# Substitutions in a helical minibinder directed at a condensin subunit 1 C-terminal domain-containing protein

The starting design was a 72-residue minibinder that laid two helices against a helical surface of its target, the condensin complex subunit 1 C-terminal domain-containing protein of *Thermococcus paralvinellae*. All structures and effects described here were predicted, and none was measured.

Target sequence (possibly a single domain): MIFPFLLVFSRTDVVIDRDGIRKDLKGWNFQDVIKIASQYEKGFRVLVELLDDYDSTVRKNALYVIQDLIKENLIDGKRLKLALEKIIKLADDPDESVSLRAIETLNLILEKVELDPESYEMVTNALMKIVKSGKARFERIRS

Starting binder sequence: NRRRRERYYLNIFRRLLQQIIQLLRQISAIREAAPDPNDPEAKEKIREKYEEILALFDEAYAAYKELKKVMQ

Structure prediction before any mutation:
Amino acid sequence: MIFPFLLVFSRTDVVIDRDGIRKDLKGWNFQDVIKIASQYEKGFRVLVELLDDYDSTVRKNALYVIQDLIKENLIDGKRLKLALEKIIKLADDPDESVSLRAIETLNLILEKVELDPESYEMVTNALMKIVKSGKARFERIRS
Amino acid sequence: NRRRRERYYLNIFRRLLQQIIQLLRQISAIREAAPDPNDPEAKEKIREKYEEILALFDEAYAAYKELKKVMQ
């Protein structure tokens, strides 16, 4: 069957290049990552995996891309649900730039993304826990 | 109605939290711009922002408590 093979050949399946995405995040080159993550679920899943990367720059910049997807209305609550637990975990990241960006991302999600009730509760509770612990820490610093 | 009150307190909470985030970033910028870690002008600016942050935490916590009551 020659015609089916020609259709497969002329229609290139997109290969999600995890190492390429990671290299782009580390290098602050976000255009291709935004495009891949918005167009393909597998691309977004790679981005979510990179929230656990050992390099804080990669974690921080993965959050940046997620924020841009939200701001540009390129992601919905169903897709974003895949990332929520990891974003909440990053709010306690030892790198302050990562933790602040994670908190900012959760706040942006509440502003712009329609969440199911379970996800909404998860995010609001996480942010309040952060506020409580942050207040206690800053009260100790003040003197 | 309940949903309007819920959205009202959520928006207050979100706005206050964003202000806290921005103040924390301003503190980081002051530290990076300072000639040394003990620069007295930088330390006073940072202290003023910490007081602002503490007040905003109190307001955010109050807004969250109202949100929680409405969600019940």
């Amino acid at each position: 069957m020659i015609f089916p093979f020609l259709l497969v050949f002329s229609r290139t399946d997109v290969v999600i290049d995890r190492d390429g995405i990671r290299k782009d995040l580390k290098g602050w080159n976000f255009q291709d990552v935004i495009k891949i993550a918005s167009q393909y679920e597998k691309g977004f899943r790679v981005l979510v995996e990179l929230l656990d990367d050992y390099d804080s720059t990669v974690r921080k910049n993965a959050l940046y891309v997620i924020q841009d997807l939200i701001k540009e209305n390129l992601i919905d609550g169903k897709r974003l649900k895949l990332a929520l637990e990891k974003i909440i975990k990053l709010a306690d990241d030892p790198d302050e730039s990562v933790s602040l960006r994670a908190i900012e991302t959760l706040n942006l999600i509440l502003e712009k993304v329609e969440l199911d009730p379970e996800s909404y509760e998860m995010v609001t509770n996480a942010l309040m826990k952060i506020v409580k612990s942050g207040k206690a820490r800053f009260e100790r610093i003040r003197s | 109605n309940r949903r309007r009150r819920e959205r009202y307190y959520l928006n207050i909470f979100r706005r206050l939290l964003q202000q806290i985030i921005q103040l924390l970033r301003q503190i980081s910028a002051i530290r990076e711009a300072a000639p040394d870690p003990n620069d007295p002008e930088a330390k006073e600016k940072i202290r003023e922002k910490y007081e602002e942050i503490l007040a905003l935490f109190d307001e955010a916590y109050a807004a969250y408590k109202e949100l929680k009551k409405v969600m019940q």

On binder helix 1, Phe13, Leu17, Ile21 and Leu24 formed a nonpolar ridge against target Leu100, Ile103, Leu127, Val131 and Phe138, while Arg14 and Arg25 paired with target Glu111 and Glu104. Helix 2 ran along the target from Tyr120 to Arg142, its Glu51 and Asp58 forming salt bridges with target Arg142 and Lys135. Each mutant was built from, and compared with, the best design so far, termed the reference.

## I21E

I21E, in helix 1, was predicted to be strongly deleterious. Binder Ile21 had rested against target Ile103 and Glu104, whereas the mutant could not be placed reliably on the target. A carboxylate here would probably lose nonpolar contact and be repelled by Glu104. The starting design remained the reference.

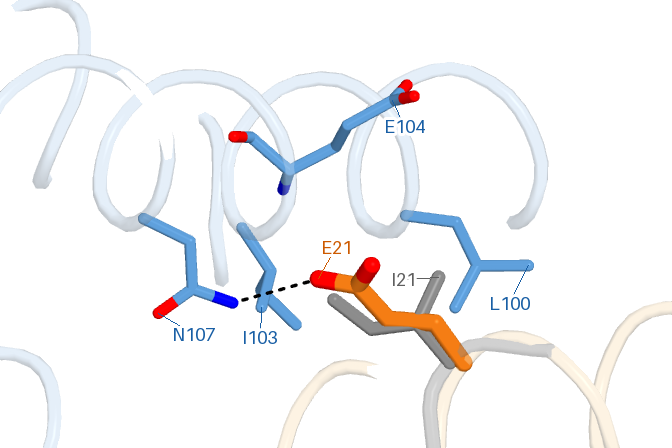
I21E, with the old side chain in gray, the new one in orange, and target Leu100, Ile103, Glu104 and Asn107 in blue. In every panel, a dashed line is a polar contact in that particular model; the text counts only contacts that most of the models share.

## F57Y

F57Y, in helix 2, was expected to enhance affinity, and this mutant became the reference. Like the phenylalanine, Tyr57 lay against target Val131, Gly134, Lys135 and Phe138. Elsewhere, binder Ser28 gained a hydrogen bond to target Glu96. The unchanged local contacts did not explain the benefit of the added hydroxyl.

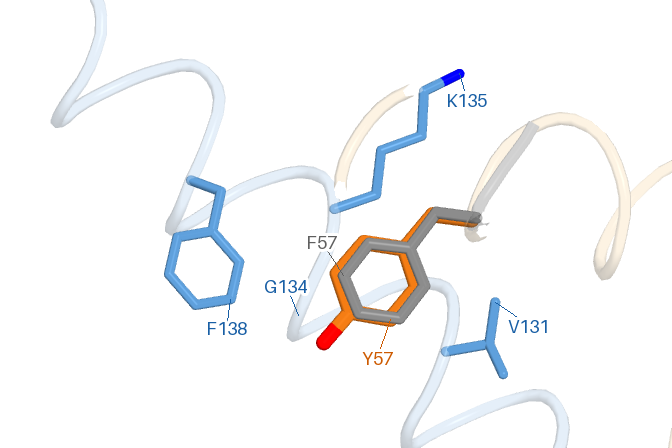
F57Y beside target Val131, Gly134, Lys135 and Phe138.

## I53L

The helix 2 substitution I53L was predicted to be beneficial and was carried forward. Both isomers contacted target Phe138, and binder Ala60 now also met target Val131. Leucine favors helices more than β-branched isoleucine does and may have let the helix settle more comfortably.

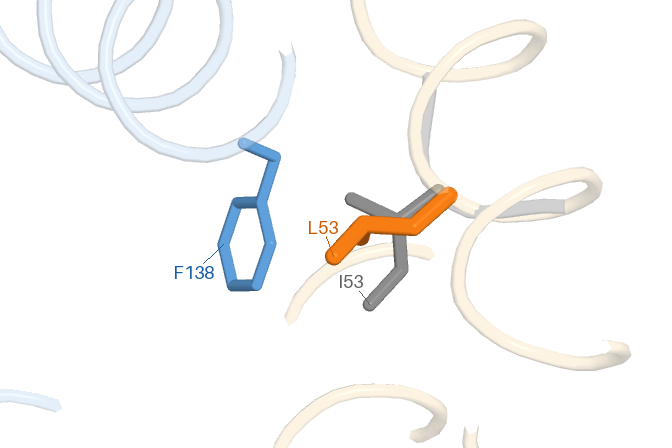
I53L next to target Phe138.

## L24R

Enhanced affinity was expected from L24R, in helix 1, which was incorporated into the reference. Arg24 kept the leucine's contacts with target Leu100 and Phe138 and added a salt bridge to target Glu96, although it approached the like charge of target Arg137. Binder Ser28 lost its hydrogen bond to Glu96, and binder Leu17 parted from target Ile103. Arginine plausibly suited this site because its aliphatic stem preserved packing while its tip reached an acidic partner.

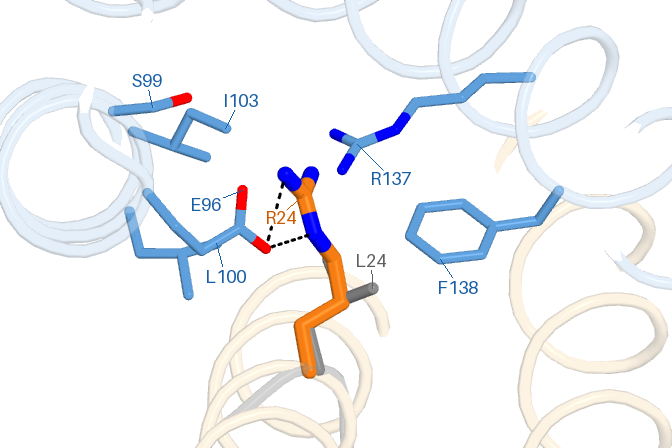
L24R among target Glu96, Leu100, Arg137 and Phe138.

## M71R

M71R, near the binder's C terminus, was predicted to be neutral and was not retained. Arginine preserved the methionine's contact with target Tyr120 and formed a salt bridge with target Glu121, while binder Tyr61 lost contact with target Met128. An additional ion pair thus did not ensure a gain.

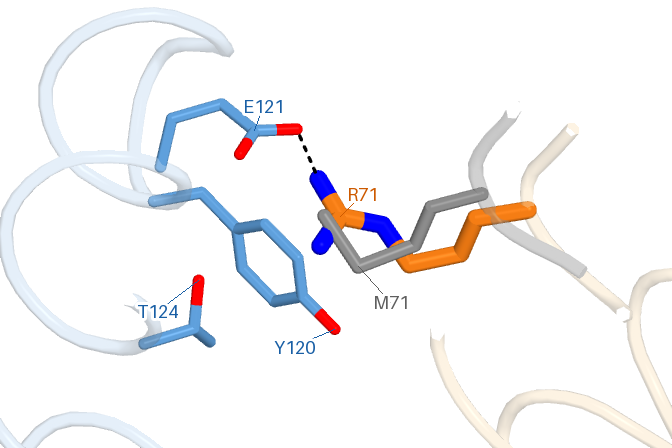
M71R with target Tyr120, Glu121 and Thr124.

## Y50I+E51D+Y64L

Together, the helix 2 substitutions Y50I+E51D+Y64L were predicted to be beneficial, giving a new reference. Ile50 kept the tyrosine's contacts with target Phe138 and Ile141 and also reached Arg142. The shorter Asp51 retained the salt bridge to target Arg142 but no longer packed against it. Tyr64 had touched target Thr124 and Met128 and hydrogen-bonded to Asn125, whereas Leu64 sat on the nonpolar pair Leu127 and Met128.

Other contacts shifted too: binder Lys68 gained a salt bridge to target Glu121, binder Leu17 exchanged target Leu127 for Ile103, and binder Tyr57 left target Phe138. The aliphatic residues may have fitted better, but no single substitution could be credited.

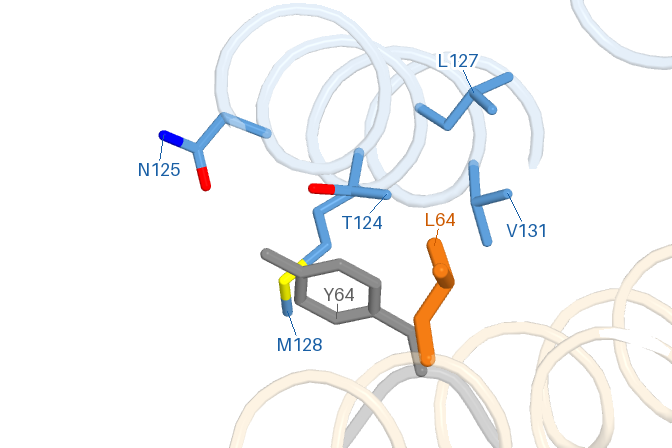
Y64L with target Thr124, Asn125, Leu127, Met128 and Val131.

## L10V

L10V, early in helix 1, was expected to leave affinity essentially unchanged and was set aside. Leu10 had contacted target Leu110, whereas the shorter valine only grazed target Tyr120. Binder Phe13 picked up contact with Leu110, possibly compensating.

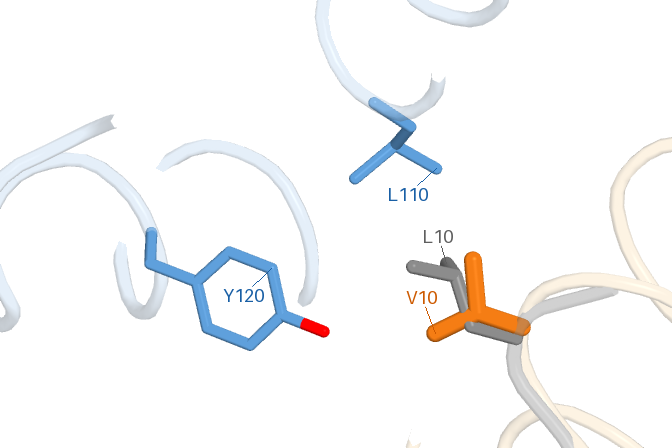
L10V with target Leu110 and Tyr120.

## L10Y+I21Y+L64Y

The triple mutant L10Y+I21Y+L64Y, spanning both helices, was expected to reduce affinity greatly and was discarded. Tyr10 packed against target Leu110 and Glu111 and hydrogen-bonded to their backbone, and Tyr64 recovered its hydrogen bond to target Asn125. Tyr21, however, met target Leu100 instead of Ile103 and Glu104, and binder Leu17 also lost Ile103. A poor fit of the bulky ring at position 21 would agree with the sensitivity seen in I21E, although this effect was not isolated.

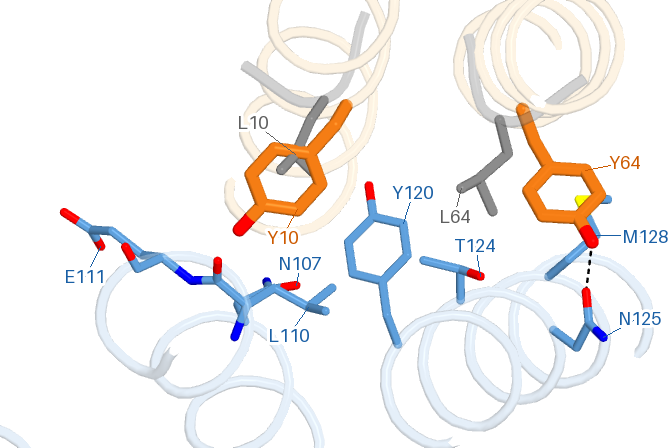
L64Y and L10Y with target Leu110, Glu111, Thr124, Asn125 and Met128.

## Y57A

A neutral effect was predicted for Y57A, and the reference kept its tyrosine. Of target Val131, Gly134 and Lys135, alanine reached only the last, while binder Ile27 gained contact with target Phe138. Despite the earlier benefit of F57Y, the ring appeared dispensable in this background, for reasons the contacts left unclear.

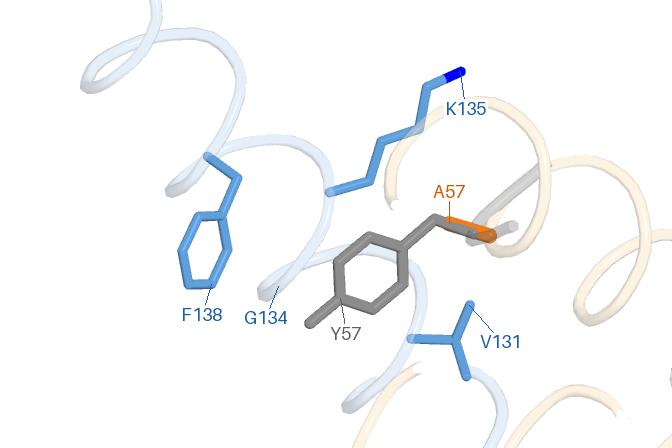
Y57A facing target Val131, Gly134, Lys135 and Phe138.

## S28A

S28A, in helix 1, was predicted to be neutral and was not adopted. Serine and alanine each made only glancing contact with target Glu96. The serine's hydrogen bond had already disappeared with L24R, so its hydroxyl probably had little left to contribute.

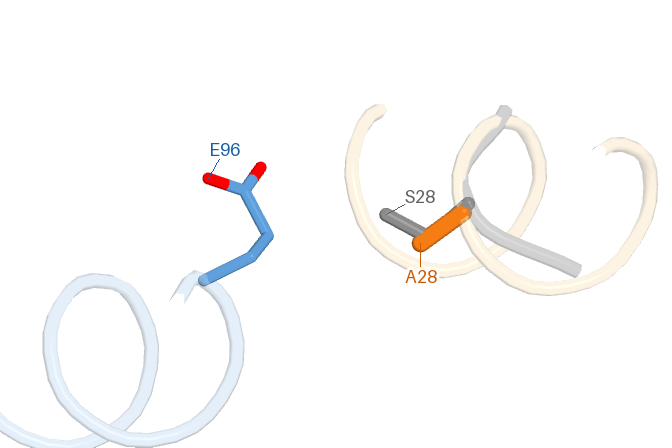
S28A near target Glu96.

## K68R

No appreciable change in affinity was expected from K68R, late in helix 2, and lysine was kept. Lys68 had formed a salt bridge with target Glu121, hydrogen-bonded to Thr124 and Asn125, and leaned on Met128. Arginine retained only the Asn125 and Met128 interactions, suggesting that the others added little.

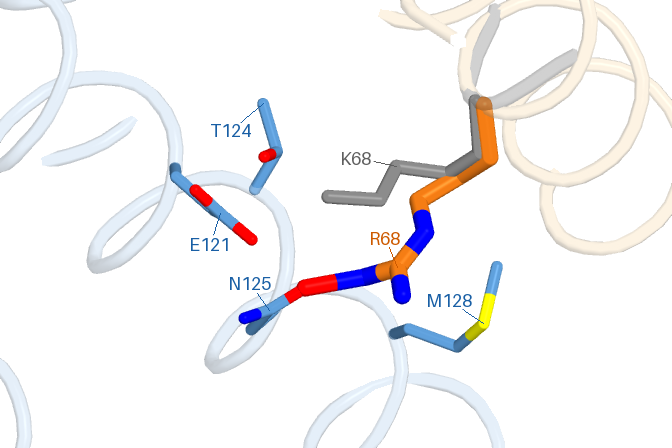
K68R with target Glu121, Thr124, Asn125 and Met128.

## R31K

The charge-conserving substitution R31K, in helix 1, was predicted to be neutral, leaving the reference as it was. Arg31 had only brushed target Ile141, and lysine made no persistent contact, consistent with a peripheral position.

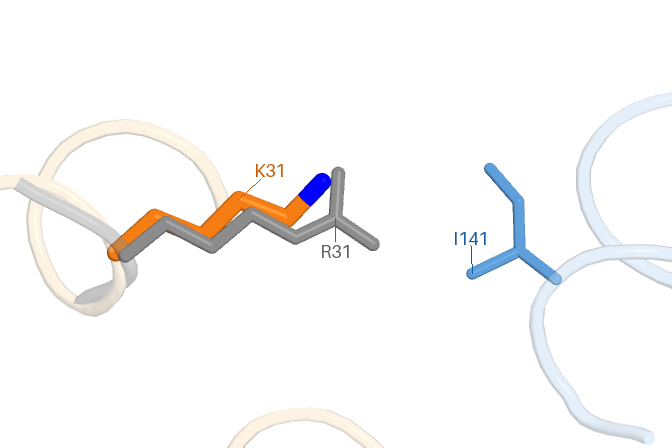
R31K near target Ile141.

## K68L

K68L was expected neither to enhance nor to reduce affinity and was not carried forward. Leucine stayed against target Met128 but gave up all of the lysine's polar interactions. These may have barely repaid the cost of desolvation; the Met128 contact was common to lysine, arginine and leucine.

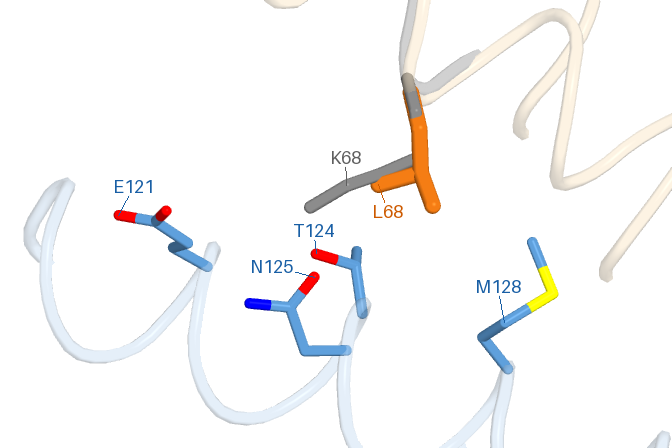
K68L beside target Glu121, Thr124, Asn125 and Met128.

## I21E+S28V+K68R

In combination, I21E+S28V+K68R was predicted to be strongly deleterious, and the reference stood. Glu21 lost the isoleucine's packing with target Ile103 and Glu104 and scarcely reached Leu100. Binder Arg14 lost its backbone hydrogen bond to target Asn107 and its packing with Leu110 and Glu111. Val28 had no stable contact, while Arg68 kept the lysine's partners. I21E was the likeliest cause, since it had been strongly deleterious alone and K68R had been neutral, although S28V was not tested separately.

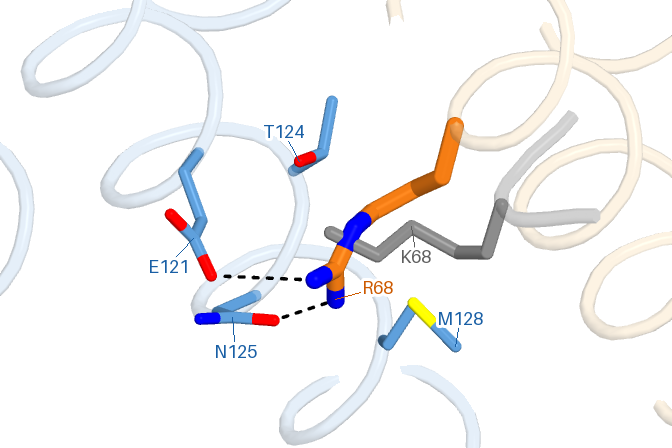
K68R in the triple mutant, with target Glu121, Thr124, Asn125 and Met128.

## I21D

Reduced affinity was expected for I21D, which was rejected. Aspartate left target Ile103 and Glu104 and only skimmed Leu100, and binder Arg14 lost its contacts with target Asn107 and Leu110. As with glutamate, an acid at this position appeared to unsettle helix 1 beyond the substituted site.

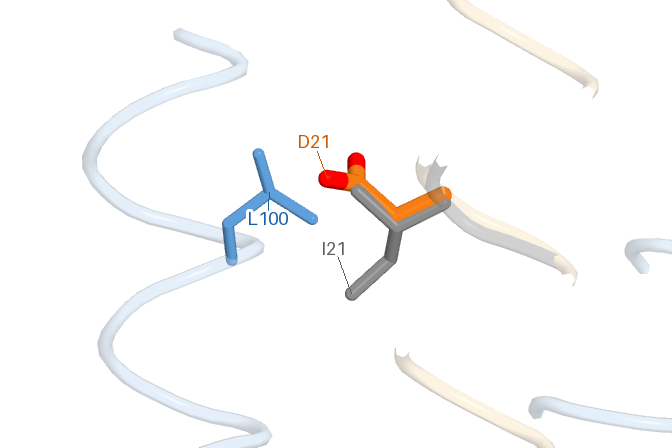
I21D near target Leu100, with the previous binder superposed on the new pose.

## L17F

L17F, in helix 1, was predicted to be neutral and was not kept. Phenylalanine maintained the leucine's contacts with target Ile103 and Asn107 and extended to Leu127, while binder Arg24 gained a hydrogen bond to target Ser99. The site apparently had room for a ring, but the added contacts brought no net advantage.

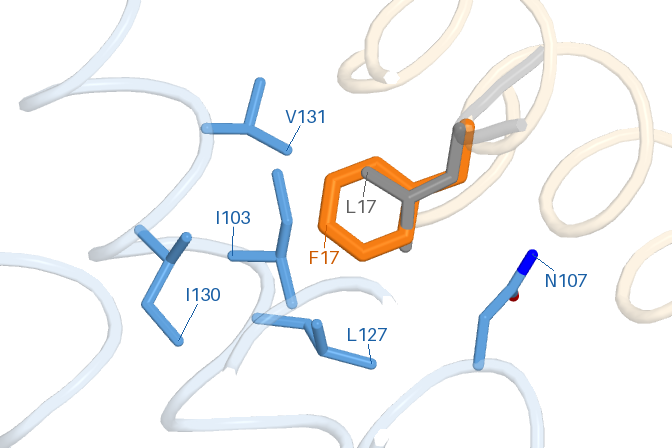
L17F among target Ile103, Asn107, Leu127, Ile130 and Val131.

## Final design and target preferences

The best design overall carried L24R+Y50I+E51D+I53L+F57Y+Y64L. Its interface was modelled with confidence, and the substitutions together were expected to enhance affinity greatly over the start.

Final binder sequence: NRRRRERYYLNIFRRLLQQIIQLRRQISAIREAAPDPNDPEAKEKIREKIDELLALYDEAYAALKELKKVMQ

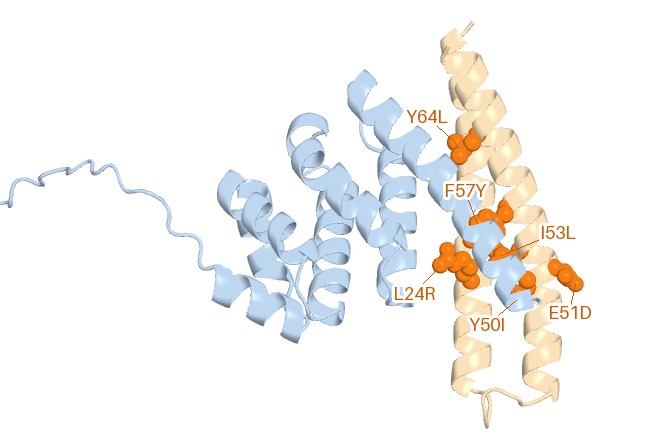
The final complex, with the target in pale blue, the binder in pale orange and the substituted side chains as orange spheres.

The predictions favored a nonpolar core flanked by complementary charges. On helix 1, binder Phe13, Leu17 and Ile21 covered target Ile103, Leu127 and Val131. On helix 2, aliphatic residues at positions 50, 53 and 54 gathered around target Phe138, while binder Tyr61 and Leu64 covered target Met128. Binder arginines 14, 24 and 25 paired with target Glu111, Glu96 and Glu104, and binder aspartates 51 and 58 with target Arg142 and Lys135. Several of these positions were never varied, so their roles rested on modelled contacts alone.

Single substitutions favored arginine at binder position 24, leucine at 53 and tyrosine over phenylalanine at 57, although alanine later served about equally well there. Positions 10, 17, 28, 31, 68 and 71 tolerated the single changes tried without benefit. Most clearly, the predictions favored keeping isoleucine at position 21 and avoiding acidic residues there, and possibly bulky aromatic ones as well.